# A nanobody against a DUF2845 domain-containing protein

The target is a DUF2845 domain-containing protein from Xanthomonadales; the chain used here may be one domain of it.

Target sequence: MIRILPILLLTSLAMTANAQDPAAADTFEREALKALKAAHAAKKSVVIHIGGQTVAGGIKAIGPDSIIISNREHATIIVRRERIDAIEAD

Starting nanobody, numbered sequentially from its first residue: QVQLVESGGGLVQAGGSLRLSCAASGITSSFFEMAWYRQDPGKQRALVARIIGKTSTKYDDSVKGRFTISRDNAKNTVHLQMNSLKPEDTAVYYCNAFDYVTKKDYWGQGTQVTVSS

Folding the sequences together gives this model.
Amino acid sequence: MIRILPILLLTSLAMTANAQDPAAADTFEREALKALKAAHAAKKSVVIHIGGQTVAGGIKAIGPDSIIISNREHATIIVRRERIDAIEAD
Amino acid sequence: QVQLVESGGGLVQAGGSLRLSCAASGITSSFFEMAWYRQDPGKQRALVARIIGKTSTKYDDSVKGRFTISRDNAKNTVHLQMNSLKPEDTAVYYCNAFDYVTKKDYWGQGTQVTVSS
């Protein structure tokens, strides 16, 4: 009778063990969020690159998986954070 | 209070170049789109070029490849490099700033550009 219990105890699905560290994401995601928060707090415009397109304007909100941008043409532009290729922020 | 002051207009021969500059003061944030508009007698102002940040630009089709808008955020200035000028480019050119938060436009006094054939 063989017990395989130790492997199941790898509730190392506790990959969540570092869930309290938002910087556990890759460098881009961490630095991008930092830049977006800084631009939002400073009321600065950003230019977001997505698939060869650009979206520019002021940040209205930063959500867990999206940001909301406003410009002259559109009051609301919703951008998925995971789809961002690059951010220009001053 | 926001103030915009244009410079660099004047008379130039067709095929020549001019560089317009706009000095902005009273801007306390960079939530402003900067632009150049033109106005012909009896018409509404029309967009020539606009810039958001340093790289997000839009041009009227008639000036693409000839005009370049640029911005120096450290100096709160915007420029319009106008190359290969044509008599049809003759107009009063206005600097514009648009605040994304308040949706308010600010305008300069305008500068005359005259292109002789």

Every structure, contact and binding outcome described below is the output of a structure prediction model, and none has been measured.

## CDR3, CDR2 and CDR1 around the target's Arg72

Step 1 places aspartate in place of Asn96, in the binder's CDR3. The mutation is predicted to leave binding about unchanged, so the starting design remains the incumbent, the best design so far. Asn96 hydrogen-bonds to the target's Arg72, and Asp96 forms a salt bridge with the same residue. Phe31, in CDR1, loses its contact with the target's Gly58. Aspartate's negative charge suits an arginine, but here it probably replaces one good polar contact with another.

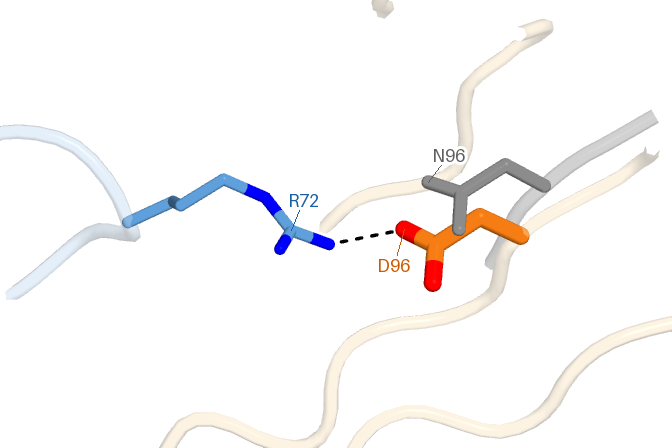
Aspartate in place of the binder's Asn96, beside the target's Arg72, with the old side chain in gray, the new one in orange and the target in blue. Dashes in these pictures mark polar contacts in a single prediction; a bond that most other predictions lack is treated as absent in the text.

Step 2 combines two mutations: tyrosine in place of Ile52, in CDR2, and leucine in place of Lys103, in CDR3. The pair is predicted to bind worse, and the incumbent stays. Ile52 rests against the target's Ala56, while Lys103 hydrogen-bonds to the target's Ser70. The model gives no reliable placement for either new side chain. Leucine cannot make a side-chain hydrogen bond, which may account for part of the loss, but the share owed to Tyr52 is unknown.

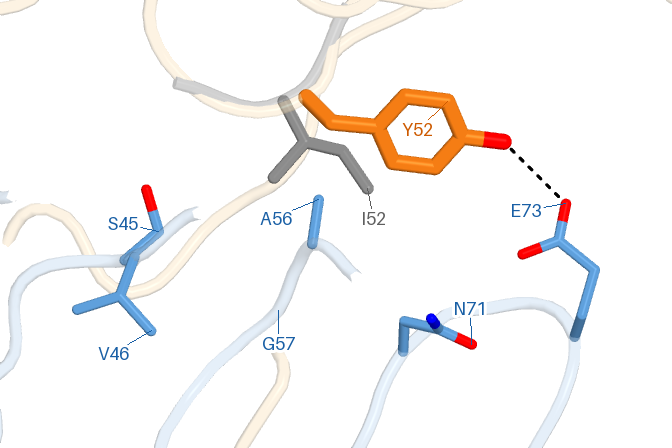
Tyrosine in place of the binder's Ile52, near the target's Ser45, Val46, Ala56, Gly57, Asn71 and Glu73.

Step 3 changes two CDR1 residues, with threonine in place of Ser30 and phenylalanine in place of Glu33. In silico, this variant underperforms the incumbent, which is kept. Ser30 bonds to the target's Ser45 through its backbone. Glu33 forms a salt bridge with the target's Arg72, although the target's Glu73, also negative, is close by. The new contacts cannot be read with confidence. Phenylalanine has no charge to offer Arg72, a plausible cause, though the two mutations are not separated.

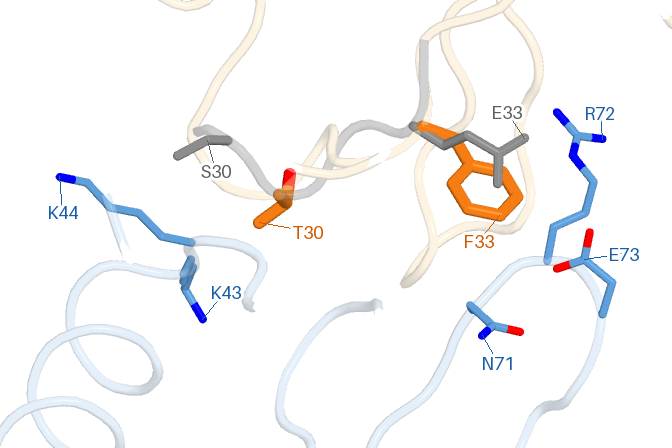
Threonine in place of Ser30 and phenylalanine in place of Glu33, laid onto the earlier design's pose, near the target's Lys43, Lys44, Asn71, Arg72 and Glu73.

## The CDR2 edge and the Glu33 site

Step 4 tests leucine in place of Ser56, in CDR2. This mutation is predicted to destabilize the complex, and the incumbent is unchanged. Ser56 is a small polar residue lying against the target's Val47, and the position of Leu56 is not resolved. The known contacts do not explain the result: leucine is bulkier, but a nonpolar side chain beside a valine is not an obvious mismatch.

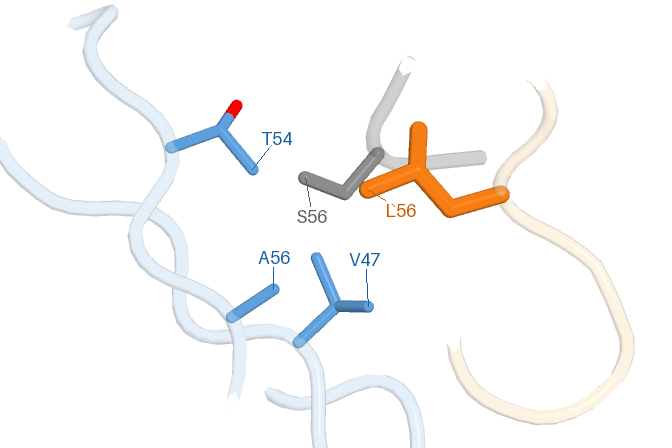
Leucine in place of the binder's Ser56, near the target's Val47, Thr54 and Ala56.

Step 5 introduces two aspartates, one in place of Lys54 in CDR2 and one in place of Phe98 in CDR3. Together they are predicted to bind worse than the incumbent, which carries on. Lys54 only grazes the target's Asp90, whereas Phe98 lies against the target's Arg72. No dependable contacts are available for the replacements. The likelier cost is the lost aromatic surface over Arg72, even though Asp98 could in principle attract that arginine. The pairing leaves this unproven.

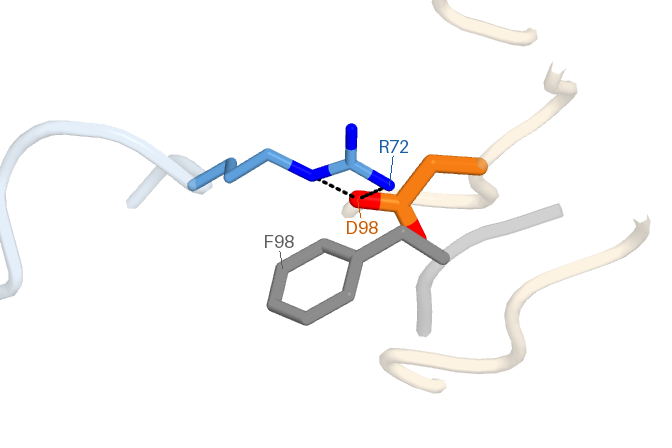
Aspartate in place of the binder's Phe98, beside the target's Arg72.

Step 6 returns to CDR1 with proline in place of Glu33. The complex is predicted to be less stable, so the incumbent holds. Glu33 provides the salt bridge to the target's Arg72, and proline has no charge with which to replace it. How the altered loop settles is uncertain, but the missing negative charge is a reasonable explanation, and this time no second mutation clouds it.

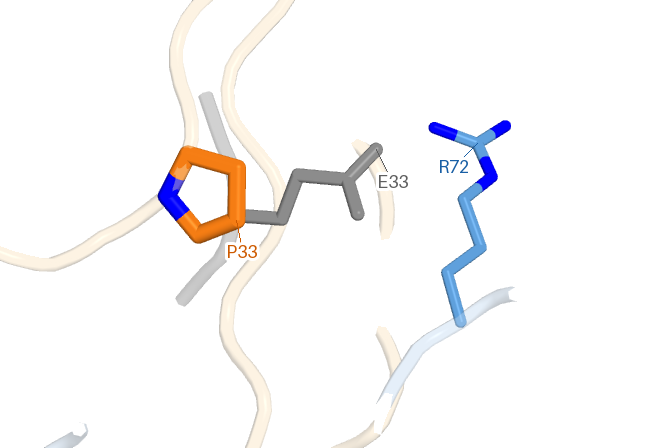
Proline in place of the binder's Glu33, beside the target's Arg72.

Step 7 swaps one CDR2 side chain for another of similar size, valine in place of Thr55. It is predicted to bind worse, and the incumbent remains. Thr55 both touches the target's Glu88 and hydrogen-bonds to it. Valine's side chain cannot form that bond, which probably matters here, since the two residues differ little in bulk. The model does not settle on contacts for Val55.

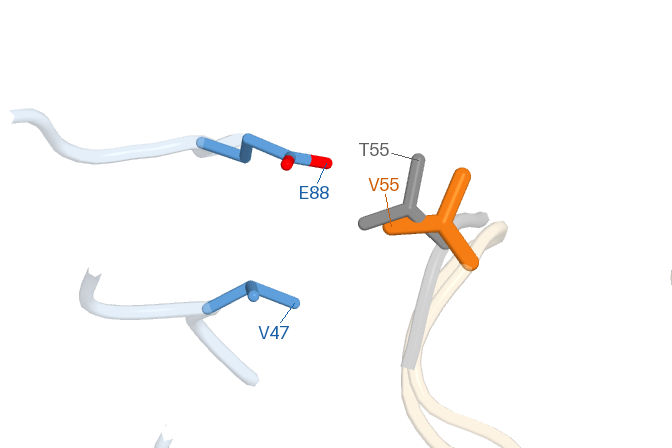
Valine in place of the binder's Thr55, near the target's Val47 and Glu88.

Step 8 reverses the charge at position 33, with arginine in place of Glu33. The variant underperforms in silico and is not carried forward. The salt bridge between Glu33 and the target's Arg72 gives way to two positive side chains in the same neighborhood, so repulsion is a likely contributor. The target's Glu73 is nearby and could in principle attract Arg33, but the prediction shows no trustworthy contact of that kind.

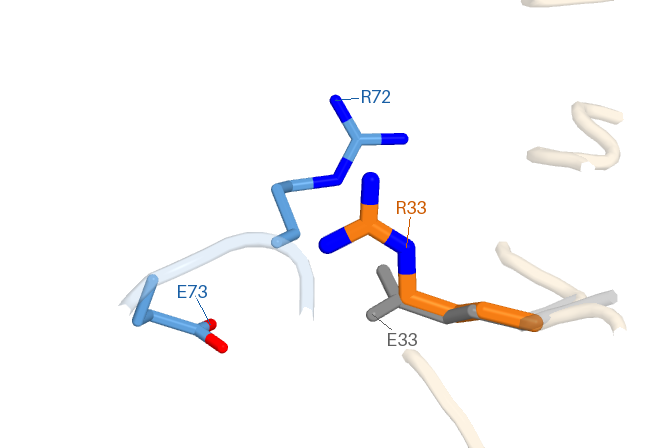
Arginine in place of the binder's Glu33, laid onto the earlier design's pose, near the target's Arg72 and Glu73.

## The aromatic position in CDR3

Step 9 makes two CDR3 mutations at once: aspartate in place of Asn96, and tryptophan in place of Tyr100. The pair is predicted to stabilize the complex and becomes the new incumbent. Asp96 again forms a salt bridge with the target's Arg72. Tyr100 touches the target's Gly57, Gly58 and Asn71, while Trp100 covers Gly58, Lys60 and Ser70. In CDR1, Phe32 gains contacts with the target's Ser45 and Gly58, as Phe31 loses a backbone hydrogen bond to the target's Lys43 and its packing against Lys43 and Lys44. Asp96 alone changes little in step 1, which points toward Trp100, but tryptophan is not tested alone. The contacts are rearranged more than increased, so they do not clearly explain the gain.

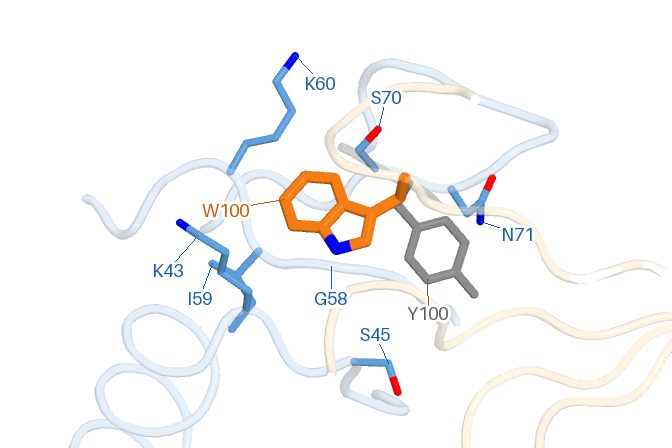
Tryptophan in place of the binder's Tyr100, near the target's Lys43, Ser45, Gly58, Ile59, Lys60, Ser70 and Asn71.

Step 10 pairs valine in place of Ile52, in CDR2, with asparagine in place of Phe98, in CDR3. The result is predicted to be far worse, and the incumbent with Asp96 and Trp100 stays. Ile52 sits on the target's Ala56 and Phe98 on the target's Arg72. Valine is only slightly smaller than isoleucine, whereas asparagine gives up the whole aromatic ring, so position 98 is the stronger suspect. Neither mutation is isolated, and the new contacts are unclear.

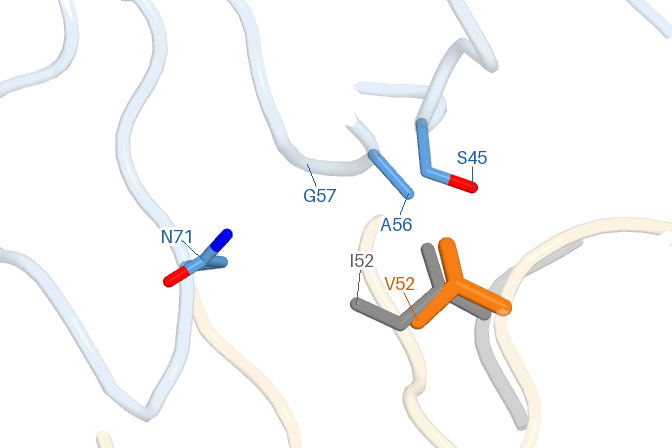
Valine in place of the binder's Ile52, near the target's Ser45, Ala56, Gly57 and Asn71.

Step 11 puts phenylalanine in place of Trp100. Predicted binding is essentially level with the incumbent, which is retained. Phe100 lies against the target's Ser45, Gly57, Gly58 and Asn71, losing tryptophan's reach to Lys60 and Ser70. Ser30 regains a backbone hydrogen bond to the target's Ser45, and Phe31 regains contact with Lys44. Against that, Phe32 loses Ser45 and Gly58, the salt bridge between the binder's Arg50 and the target's Glu73 disappears, and Glu33 again sits near that like-charged Glu73. These gains and losses may roughly cancel.

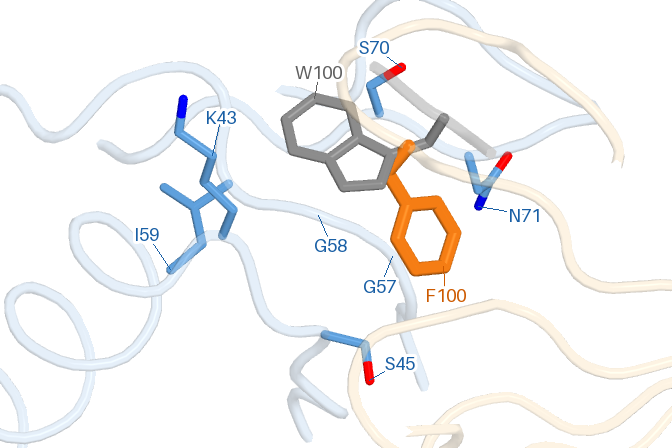
Phenylalanine in place of the binder's Trp100, near the target's Lys43, Ser45, Gly57, Gly58, Ile59, Ser70 and Asn71.

## The loop edges and position 103

Step 12 mutates CDR1 and CDR2 together, with leucine in place of Ser29 and threonine in place of Ser56. This is predicted to destabilize the complex strongly, and the incumbent is kept. The side chain of Ser29 hydrogen-bonds to the backbone of the target's Ala42 and also touches Lys44; Ser56 rests on the target's Val47. Leucine cannot make the Ser29 bond, a possible cause. Threonine's part cannot be separated, and neither new side chain is placed reliably.

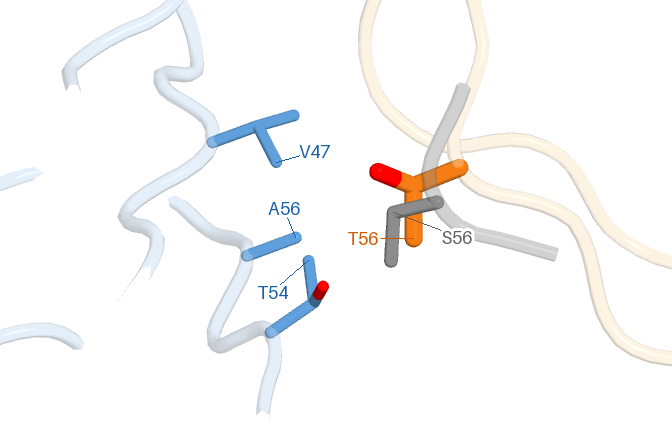
Threonine in place of the binder's Ser56, near the target's Val47, Thr54 and Ala56.

Step 13 brings in leucine in place of Arg50, in CDR2, and methionine in place of Phe98, in CDR3. The double variant is predicted to bind far worse, leaving the incumbent as it was. Arg50 forms a salt bridge with the target's Glu73, which an uncharged leucine cannot do. Methionine is nonpolar like Phe98 but lacks the ring that lies against the target's Arg72. Either loss could be responsible, and the model offers no firm contacts to decide between them.

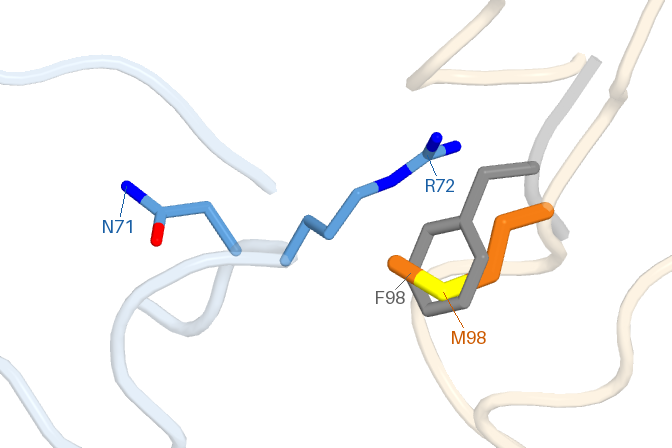
Methionine in place of the binder's Phe98, near the target's Asn71 and Arg72.

Step 14 keeps the positive charge at position 103 but changes its shape, with arginine in place of Lys103. The mutation outperforms the incumbent by a wide margin in silico and replaces it. In the outgoing incumbent, Lys103 has only a marginal contact with the target's Ser70. The side chain of Arg103 hydrogen-bonds to Ser70 and to the backbone of the target's Asn71 and Arg72, and it also lies against Ala75. The salt bridge between Arg50 and the target's Glu73 is lost. Arginine's capacity for several hydrogen bonds at once likely explains the improvement, and as a single mutation it can take the credit.

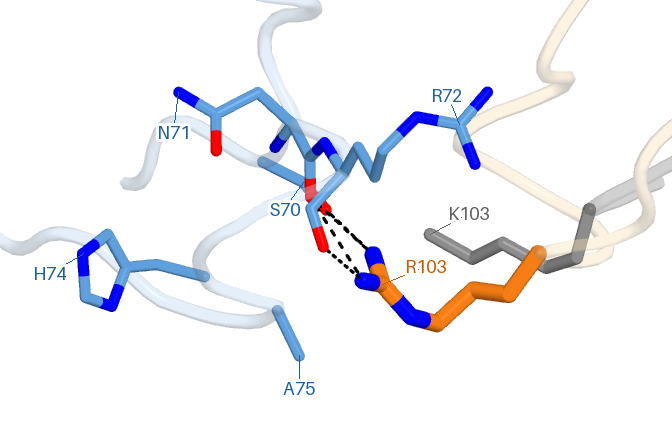
Arginine in place of the binder's Lys103, near the target's Ser70, Asn71, Arg72, His74 and Ala75.

## Two open positions in CDR2 and CDR3

Step 15 fills position 53 in CDR2 with methionine in place of Gly53, and adds aspartate in place of Val101 in CDR3. Together they are predicted to bind better, and the incumbent now carries both. Gly53 scarcely meets the target's Ser45, whereas Met53 covers Ser45, Val46, Val47 and Ala89. Val101 has no steady partner, but Asp101 forms a salt bridge with the target's Lys43. The binder's Tyr37 also gains a hydrogen bond to the target's Arg72. New nonpolar contact and a new charge pair both plausibly help, in unknown proportion.

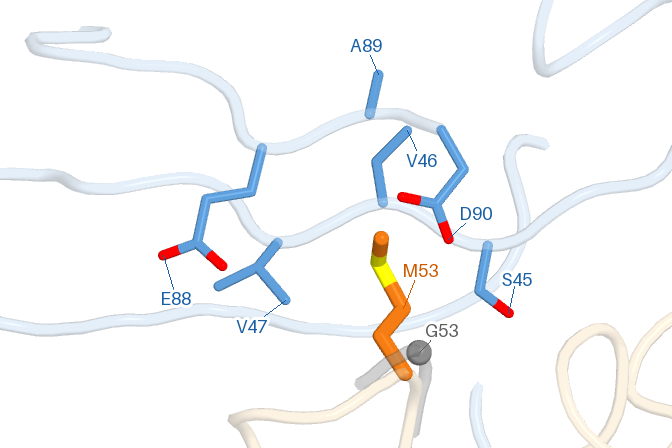
Methionine in place of the binder's Gly53, near the target's Ser45, Val46, Val47, Glu88, Ala89 and Asp90.

Step 16 joins valine in place of Ser29, in CDR1, to phenylalanine in place of Trp100, in CDR3. The pair is predicted to bind far worse, and the incumbent stands. Ser29 has no steady target contact in this design, while Trp100 spans the target's Lys43, Gly58, Ile59, Lys60 and Ser70. Phenylalanine is smaller and may cover less of that surface. Yet the same change is nearly neutral in step 11, so either Val29 does harm or Trp100 matters more in the newer design. The contacts do not say which.

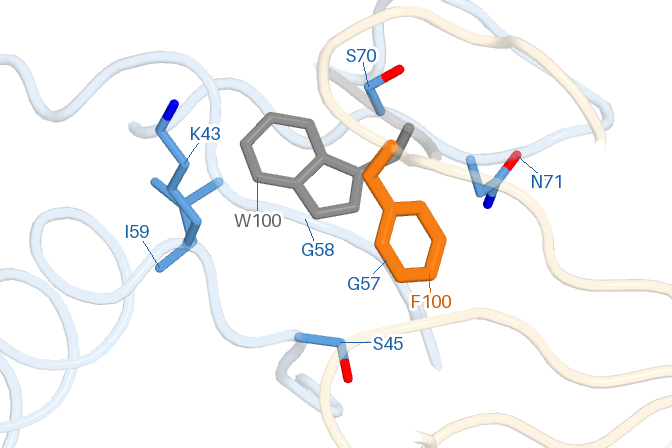
Phenylalanine in place of the binder's Trp100 in the later design, near the target's Lys43, Ser45, Gly57, Gly58, Ile59, Ser70 and Asn71.

## The final interface

The best design is the incumbent from step 15, with Met53, Asp96, Trp100, Asp101 and Arg103. It is predicted to bind far better than the start, though its modelled interface is only moderately confident.

Final nanobody sequence: QVQLVESGGGLVQAGGSLRLSCAASGITSSFFEMAWYRQDPGKQRALVARIIMKTSTKYDDSVKGRFTISRDNAKNTVHLQMNSLKPEDTAVYYCDAFDWDTRKDYWGQGTQVTVSS

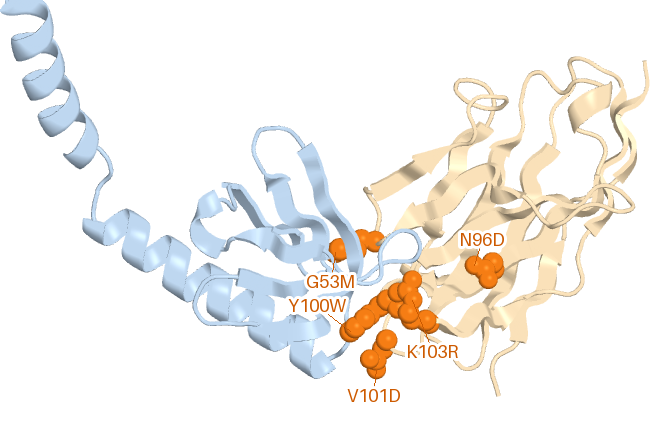
The whole final complex, with the target in pale blue, the binder in pale orange and the side chains that differ from the start as orange spheres.

## What this target wants from a binder

The predictions favor negative charge around the target's Arg72. Glu33, Asp96 and Asp105 all form salt bridges with it in the final model. Position 33 is the best tested: phenylalanine, proline and arginine all fare worse, the last two as single mutations. Position 96 is more forgiving, since asparagine and aspartate come out about even.

An aromatic side chain at position 98 appears to suit the same arginine. Aspartate, asparagine and methionine all accompany losses there, though always alongside another mutation. Position 100 also favors an aromatic: tryptophan is the carried choice, with phenylalanine's cost dependent on context or on its partner mutation.

Arginine at position 103 has the clearest support of any gain, reaching the target's Ser70, Asn71, Arg72 and Ala75. Methionine at 53, against the target's nonpolar Val46, Val47 and Ala89, and aspartate at 101, facing Lys43, are favored as a pair.

In CDR2, the predictions favor keeping Thr55 for its hydrogen bond to the target's Glu88, and small Ser56 over leucine. Ile52 is best left alone, with the caution that its replacements are tested only in pairs. The same caution applies to Ser29. The patterns to avoid are losing or reversing the negative charge at 33, removing the ring at 98, and giving up side-chain hydrogen bonding at 55.